Target, an amidase domain-containing protein (possibly a single domain of it): MRYERRQDAAYRAGQLAVTNLQAALALAGLVLPSLSNDGPVGCRGLVRLGGCSTDLANRLAEVIAAGAHALQDR

Starting binder, a nanobody (VHH) of 120 residues: QVQLVESGGGLVQAGGSLRLSCAASGSIDSIKVMGWYRQAPGKQREVVATSLGPDLTYYADSVKGRFTISRDNDKNTVDLQMNNLKPEDTADYYCRAITVDRDNEVYDYWGQGTQVTVSS

The site on the target is a helical stretch presenting L16, T19, N20, Q22, A23, A24, A26 and L27, followed by a loop with G29, L30, V31 and P33. At the start, the binder's CDR1 covers the middle of this site, CDR2 extends toward target L16 and N20, and CDR3 reaches the loop. Numbering is sequential along each chain and follows no antibody scheme.

Every structure and outcome here comes from computational prediction, and none is measured in an assay. Each round is built on and compared with the template, meaning the best design so far.

Round 1 makes three changes in CDR2, L52P/G53S/L56N. In the template, L52 packs against target A23 and L27, G53 grazes target T19 and N20, and L56 rests on N20. The combination is computed to be strongly unfavorable. The variant cannot be placed reliably, so there are no new contacts to read. Losing two leucines while restricting the backbone at two neighboring positions may disrupt the loop, but no single change can be blamed.

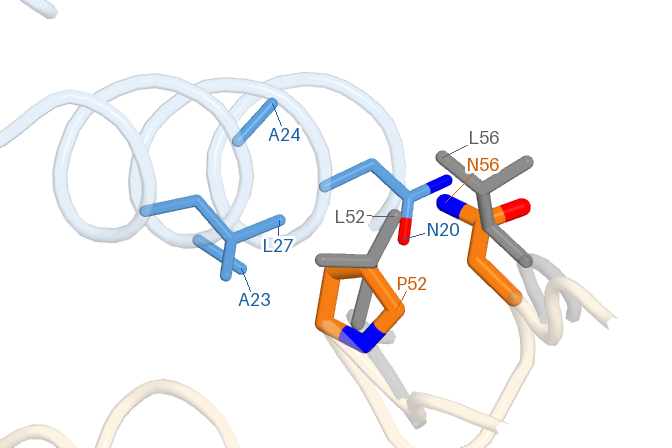
L52P and L56N, overlaid on the template's pose near target N20, A23, A24 and L27, with old side chains in gray, new ones in orange and target residues in blue. Here and below, any dashes link polar atoms that lie close in one sampled model; the discussion ignores those that don't recur across predictions.

Round 2 tries L56I/V106I, where L56 lies against target N20 and V106 against target G29. The computed effect is neutral, and the template stays. I56 keeps the N20 contact, while I106 spreads across target G29, L30 and V31. The wider coverage of the loop brings no net gain in this pairing, which the contacts do not explain.

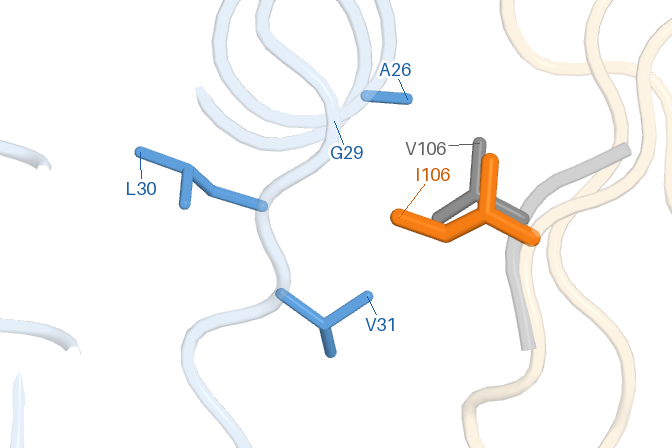
V106I beside target A26, G29, L30 and V31.

Round 3, N104Q/V106H, replaces two CDR3 residues facing the target loop, N104 at V31 and V106 at G29. This pair is computed to be highly unfavorable, and the model finds no dependable arrangement for the complex. A longer amide and a polar ring may fit poorly on this largely nonpolar loop, though their effects cannot be separated.

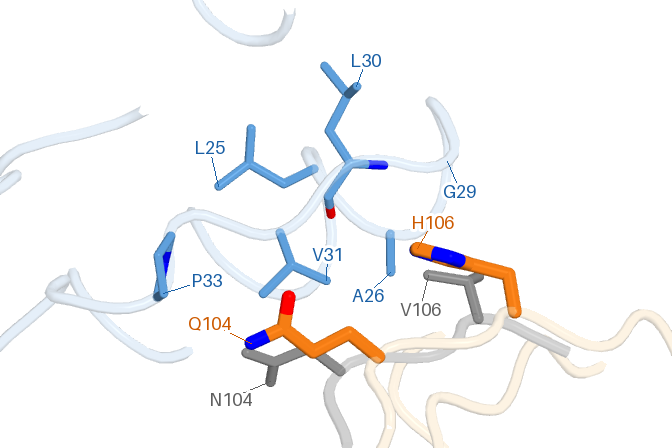
V106H and N104Q with the target around G29, L30, V31 and P33.

Round 4 combines L52F/R96G/I98L. All three original residues meet target L27: L52 also contacts target A23, I98 also contacts target A26, and R96 only brushes L27. The result is computed to be unfavorable by a wide margin, with no trustworthy binding geometry. Phenylalanine could crowd the helix, glycine could loosen the base of CDR3, and leucine branches differently from isoleucine. Any of these might contribute.

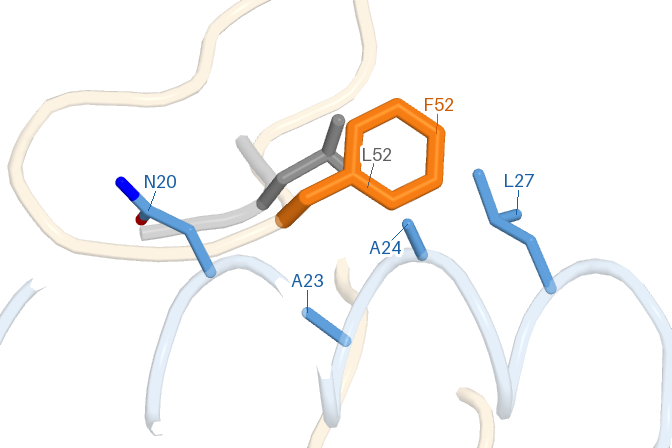
L52F, overlaid on the template's pose, with target N20, A23, A24 and L27.

Round 5 is L52I/V100L/D103Y. L52 sits on target A23 and L27, V100 touches target V31, and D103 has no consistent partner. Together the changes are computed to be neutral and are not kept. I52 adds target A24 to its contacts, and L100 lies against target Q22 instead of V31. Elsewhere, binder K32 gains target A23 and binder P54 gains target T19, while V106 leaves target G29. Gains on the helix may be offset by losses on the loop.

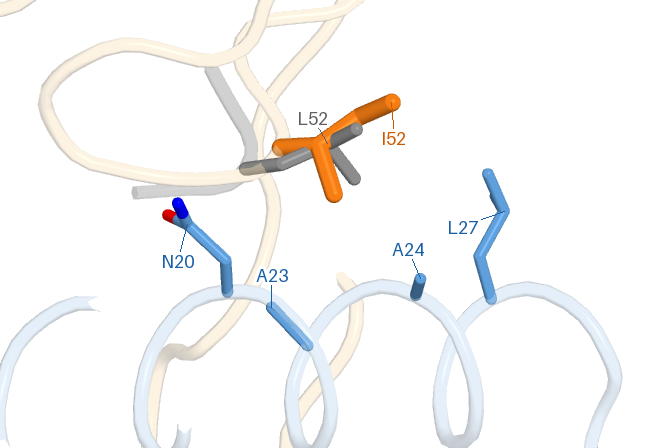
L52I among target N20, A23, A24 and L27.

Round 6 makes the single change V106A, shortening the side chain that rests on target G29. It is computed to be unfavorable. Alanine hardly reaches G29. Glycine offers only backbone to pack against, so the binder probably has to supply enough side chain to close the gap.

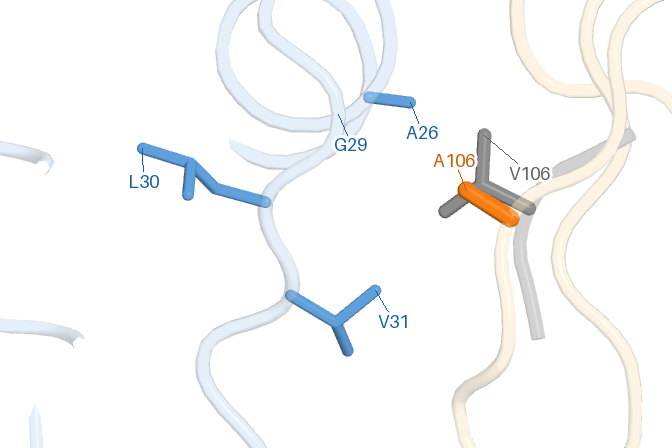
V106A near target A26, G29, L30 and V31.

In round 7, N104V replaces the asparagine lying against target V31. The swap is computed to be unfavorable. V104 makes no lasting contact with the target, and binder L52 loses its packing against target L27. Although valine is a chemical match for V31, its short, branched shape may not reach where asparagine does.

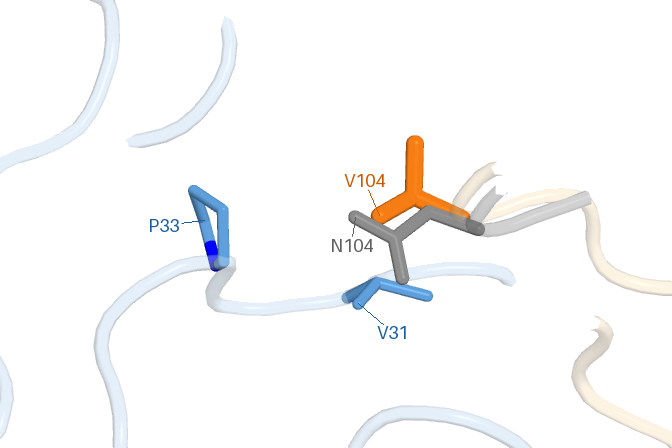
N104V with target V31 and P33.

Round 8 alters all three CDRs with K32T/D55E/V106F. K32 contacts target A26, D55 packs against target L16 and hydrogen bonds to N20, and V106 meets target G29. The set is computed to be strongly unfavorable, and the predicted placement is too uncertain to interpret. A ring at 106 may be too bulky for the loop, but the shorter residue at 32 and the longer acid at 55 could matter as much.

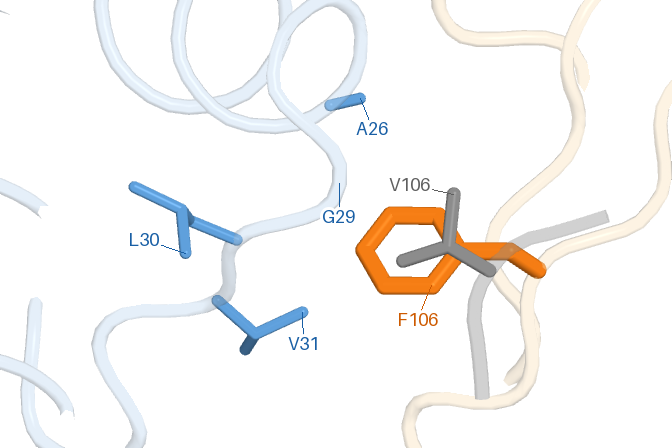
V106F alongside target A26, G29, L30 and V31.

Round 9 takes D55E alone, adding one methylene to the residue that touches target L16 and hydrogen bonds to target N20. On its own it is computed to be unfavorable. E55 loses the hydrogen bond and only skims L16. The charge is the same, so the likely cause is geometry: the longer side chain carries its carboxylate out of position for N20. The penalty is smaller than in round 8, suggesting that at least one other change there adds to the cost.

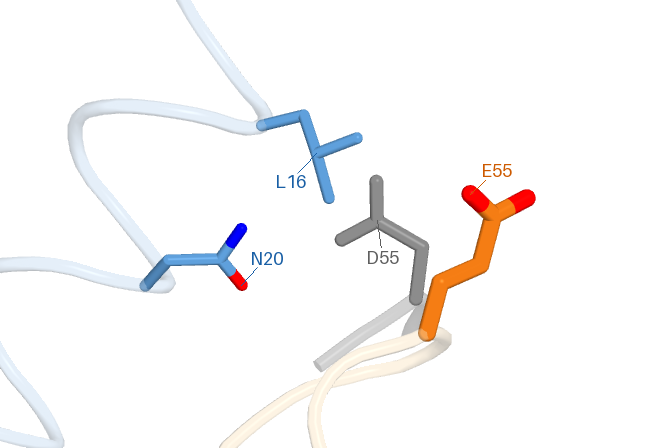
D55E next to target L16 and N20.

Round 10 brings together K32Q/L52I/P54A. Beforehand, K32 touches target A26, L52 covers target A23 and L27, and P54 leans on target L16. The trio is computed to be favorable and becomes the template. Q32 spans target Q22, A23 and A26, and I52 covers target A23, A24 and L27. A54 gives up L16 but forms a backbone hydrogen bond to target N20, and binder D55 gains one too.

Removing proline frees a backbone NH and relaxes the loop, which may let CDR2 settle around N20. The credit cannot be divided, however, and L52I also appears in the neutral round 5.

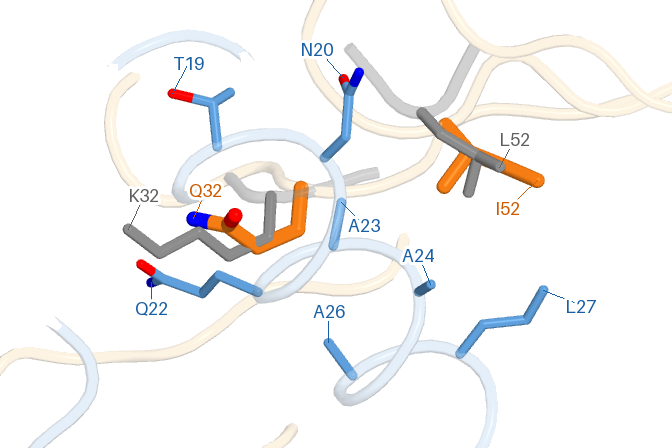
L52I and K32Q along the target helix, including Q22, A23, A24, A26 and L27.

Round 11 applies D55E/N104Y. D55 now touches target L16 and holds target N20 through both backbone and side-chain hydrogen bonds, while N104 rests on target V31. Against the new template, the pair is computed to be unfavorable. E55 retains only the backbone bond. Y104 reaches target V31 and P33, and binder Q32 gains a hydrogen bond to target Q22. Given round 9, glutamate is the likely liability, and the added contacts apparently do not make up for it.

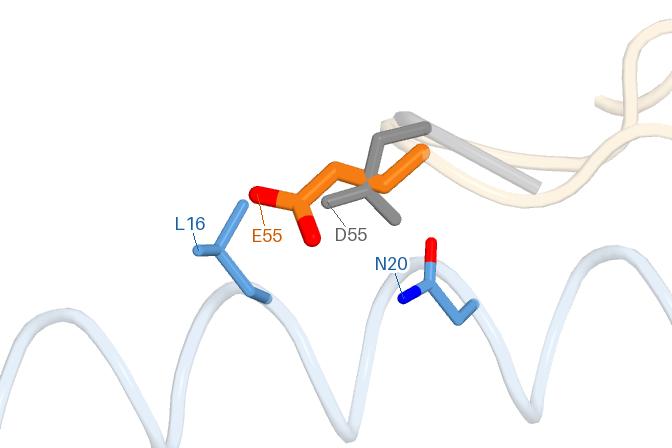
D55E with target L16 and N20.

Round 12 tests Q32L/A54R/L56S. Q32 lies across target Q22, A23 and A26, A54 makes its backbone bond to target N20, and L56 packs against the same asparagine. The computed effect is large and unfavorable. L32 loses A26 and S56 has no steady partner, although R54 keeps the backbone bond and touches target L16. Also gone are the packing of I52 on target A24, the backbone bond from D55 to target N20, and the contact of V100 with target V31. Such scattered losses suggest that the binder shifts as a whole.

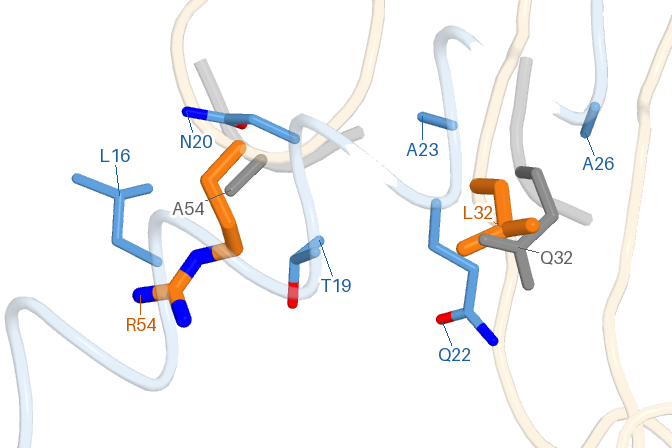
Q32L and A54R with target L16, T19, N20, Q22, A23 and A26.

Round 13 is V33R, at a CDR1 valine seated on target A23 and L27. This one change is computed to be strongly unfavorable, leaving no credible model of the bound state. A long, charged side chain probably finds neither room nor a polar partner on this nonpolar patch.

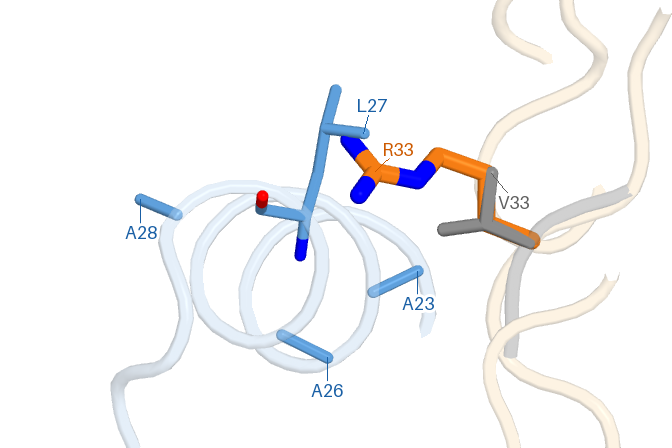
V33R, overlaid on the template's pose, near target A23, A26, L27 and A28.

Round 14 introduces Q32F/A54N, replacing the glutamine on target Q22, A23 and A26 and the alanine with a backbone bond to target N20. The variant is computed to be highly unfavorable. F32 keeps Q22 and A23 but not A26, while N54 keeps the bond and adds target L16. Binder D55 loses L16, and binder V100 and V106 come away from target V31 and G29. As in round 12, a hydrophobic residue at 32 paired with a larger one at 54 seems to unsettle distant contacts, though neither position is tested alone.

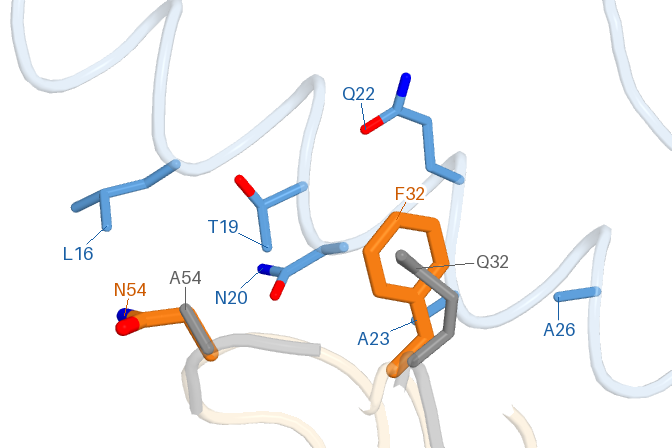
Q32F and A54N beside target L16, T19, N20, Q22, A23 and A26.

Round 15 changes CDR3 with D101N/V106I. D101 has no stable target contact, and V106 touches target G29. The pair is computed to be favorable, and both changes join the template. I106 covers target G29, L30 and V31, while binder V100 releases V31 and N101 stays without a partner. Broader packing on the loop is a plausible reason, but the same contacts accompany a neutral outcome in round 2. The different background or the removal of a charge at 101 may therefore matter too.

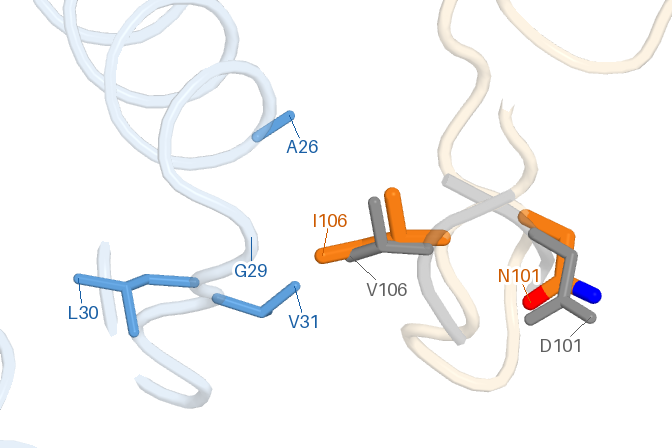
V106I and D101N with target A26, G29, L30 and V31.

Round 16 makes the change D55T, where the aspartate packs against target L16 and hydrogen bonds to target N20. Threonine is computed to be favorable and is carried forward. T55 engages N20 through both backbone and side-chain hydrogen bonds. The L16 contact disappears, as does a salt bridge between binder framework residue D61 and target R74. A short, neutral hydroxyl side chain may suit the N20 amide while costing less to take out of water than a carboxylate.

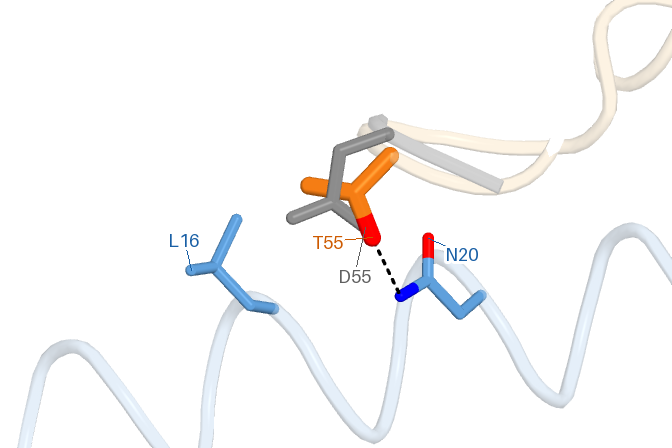
D55T beside target L16 and N20.

Round 17 pairs V33F/T55N. V33 sits on target A23 and L27, and T55 is hydrogen bonded to target N20. This is computed to be strongly unfavorable. F33 touches only L27, and binder I52 loses its own contact with that residue. N55 packs against target L16 and keeps a hydrogen bond to N20, but not the backbone one. The ring may push I52 off the helix, consistent with the poor tolerance of arginine at 33, although the change at 55 may share the cost.

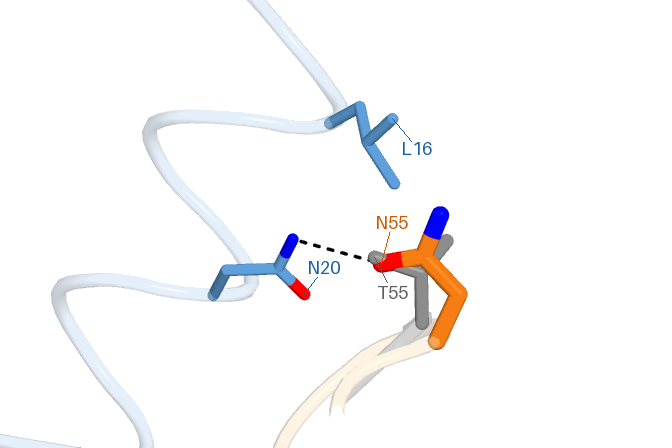
T55N near target L16 and N20.

Round 18, I98V, trims a methyl group from a CDR3 residue touching target A26 and L27. It is computed to make little difference, so the template keeps isoleucine. V98 holds A26 and lets go of L27. That contact may be dispensable because binder V33 and I52 also cover target L27.

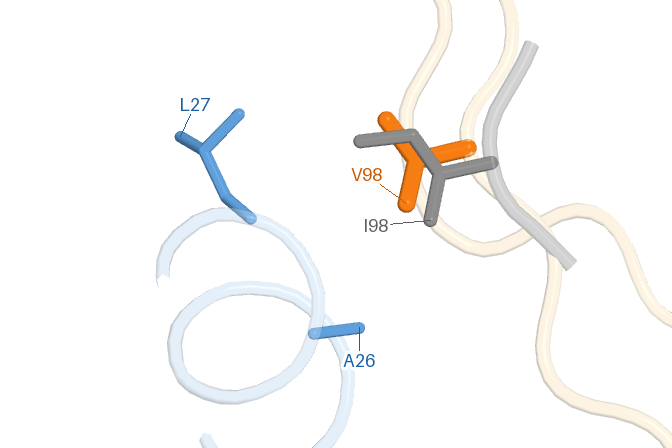
I98V with target A26 and L27.

The best design overall is the template from round 16, carrying K32Q/L52I/P54A/D55T/D101N/V106I. Relative to the start, it is computed to be strongly favorable, and its interface is predicted with confidence.

Final sequence: QVQLVESGGGLVQAGGSLRLSCAASGSIDSIQVMGWYRQAPGKQREVVATSIGATLTYYADSVKGRFTISRDNDKNTVDLQMNNLKPEDTADYYCRAITVNRDNEIYDYWGQGTQVTVSS

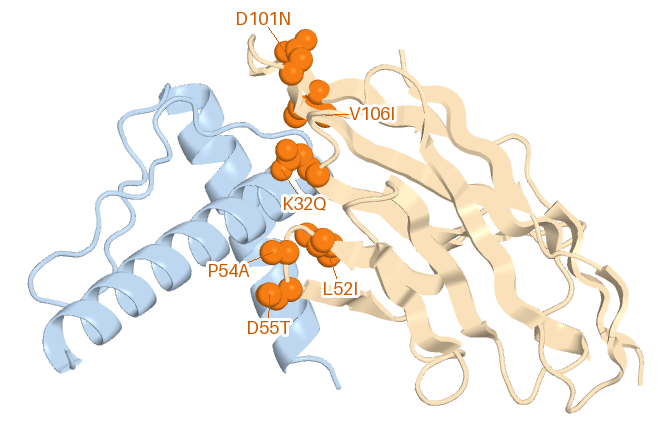
The whole final complex, with the target in pale blue, the binder in pale orange and the side chains that differ from the start as orange spheres.

Against this target, the predictions favor compact aliphatic side chains on the helix face formed by A23, A24, A26 and L27. Binder V33, I52 and I98 supply them, with valine tolerated at 98 and Q32 bordering the patch at target Q22 and A23. Around target N20, they favor a small residue at 54 and threonine at 55, which together provide backbone and side-chain hydrogen bonds, with leucine or possibly isoleucine at 56 packing alongside. On the target loop, the preferred arrangement has binder N104 on V31 and a medium-sized aliphatic residue, I106, across G29, L30 and V31.

The single changes that the predictions argue against are arginine at 33, glutamate at 55, valine at 104 and alanine at 106. Rings at 32, 33, 52 or 106, long or polar replacements for A54, and small polar residues at 56 also look risky, though each is computed to be unfavorable only in combination with other changes.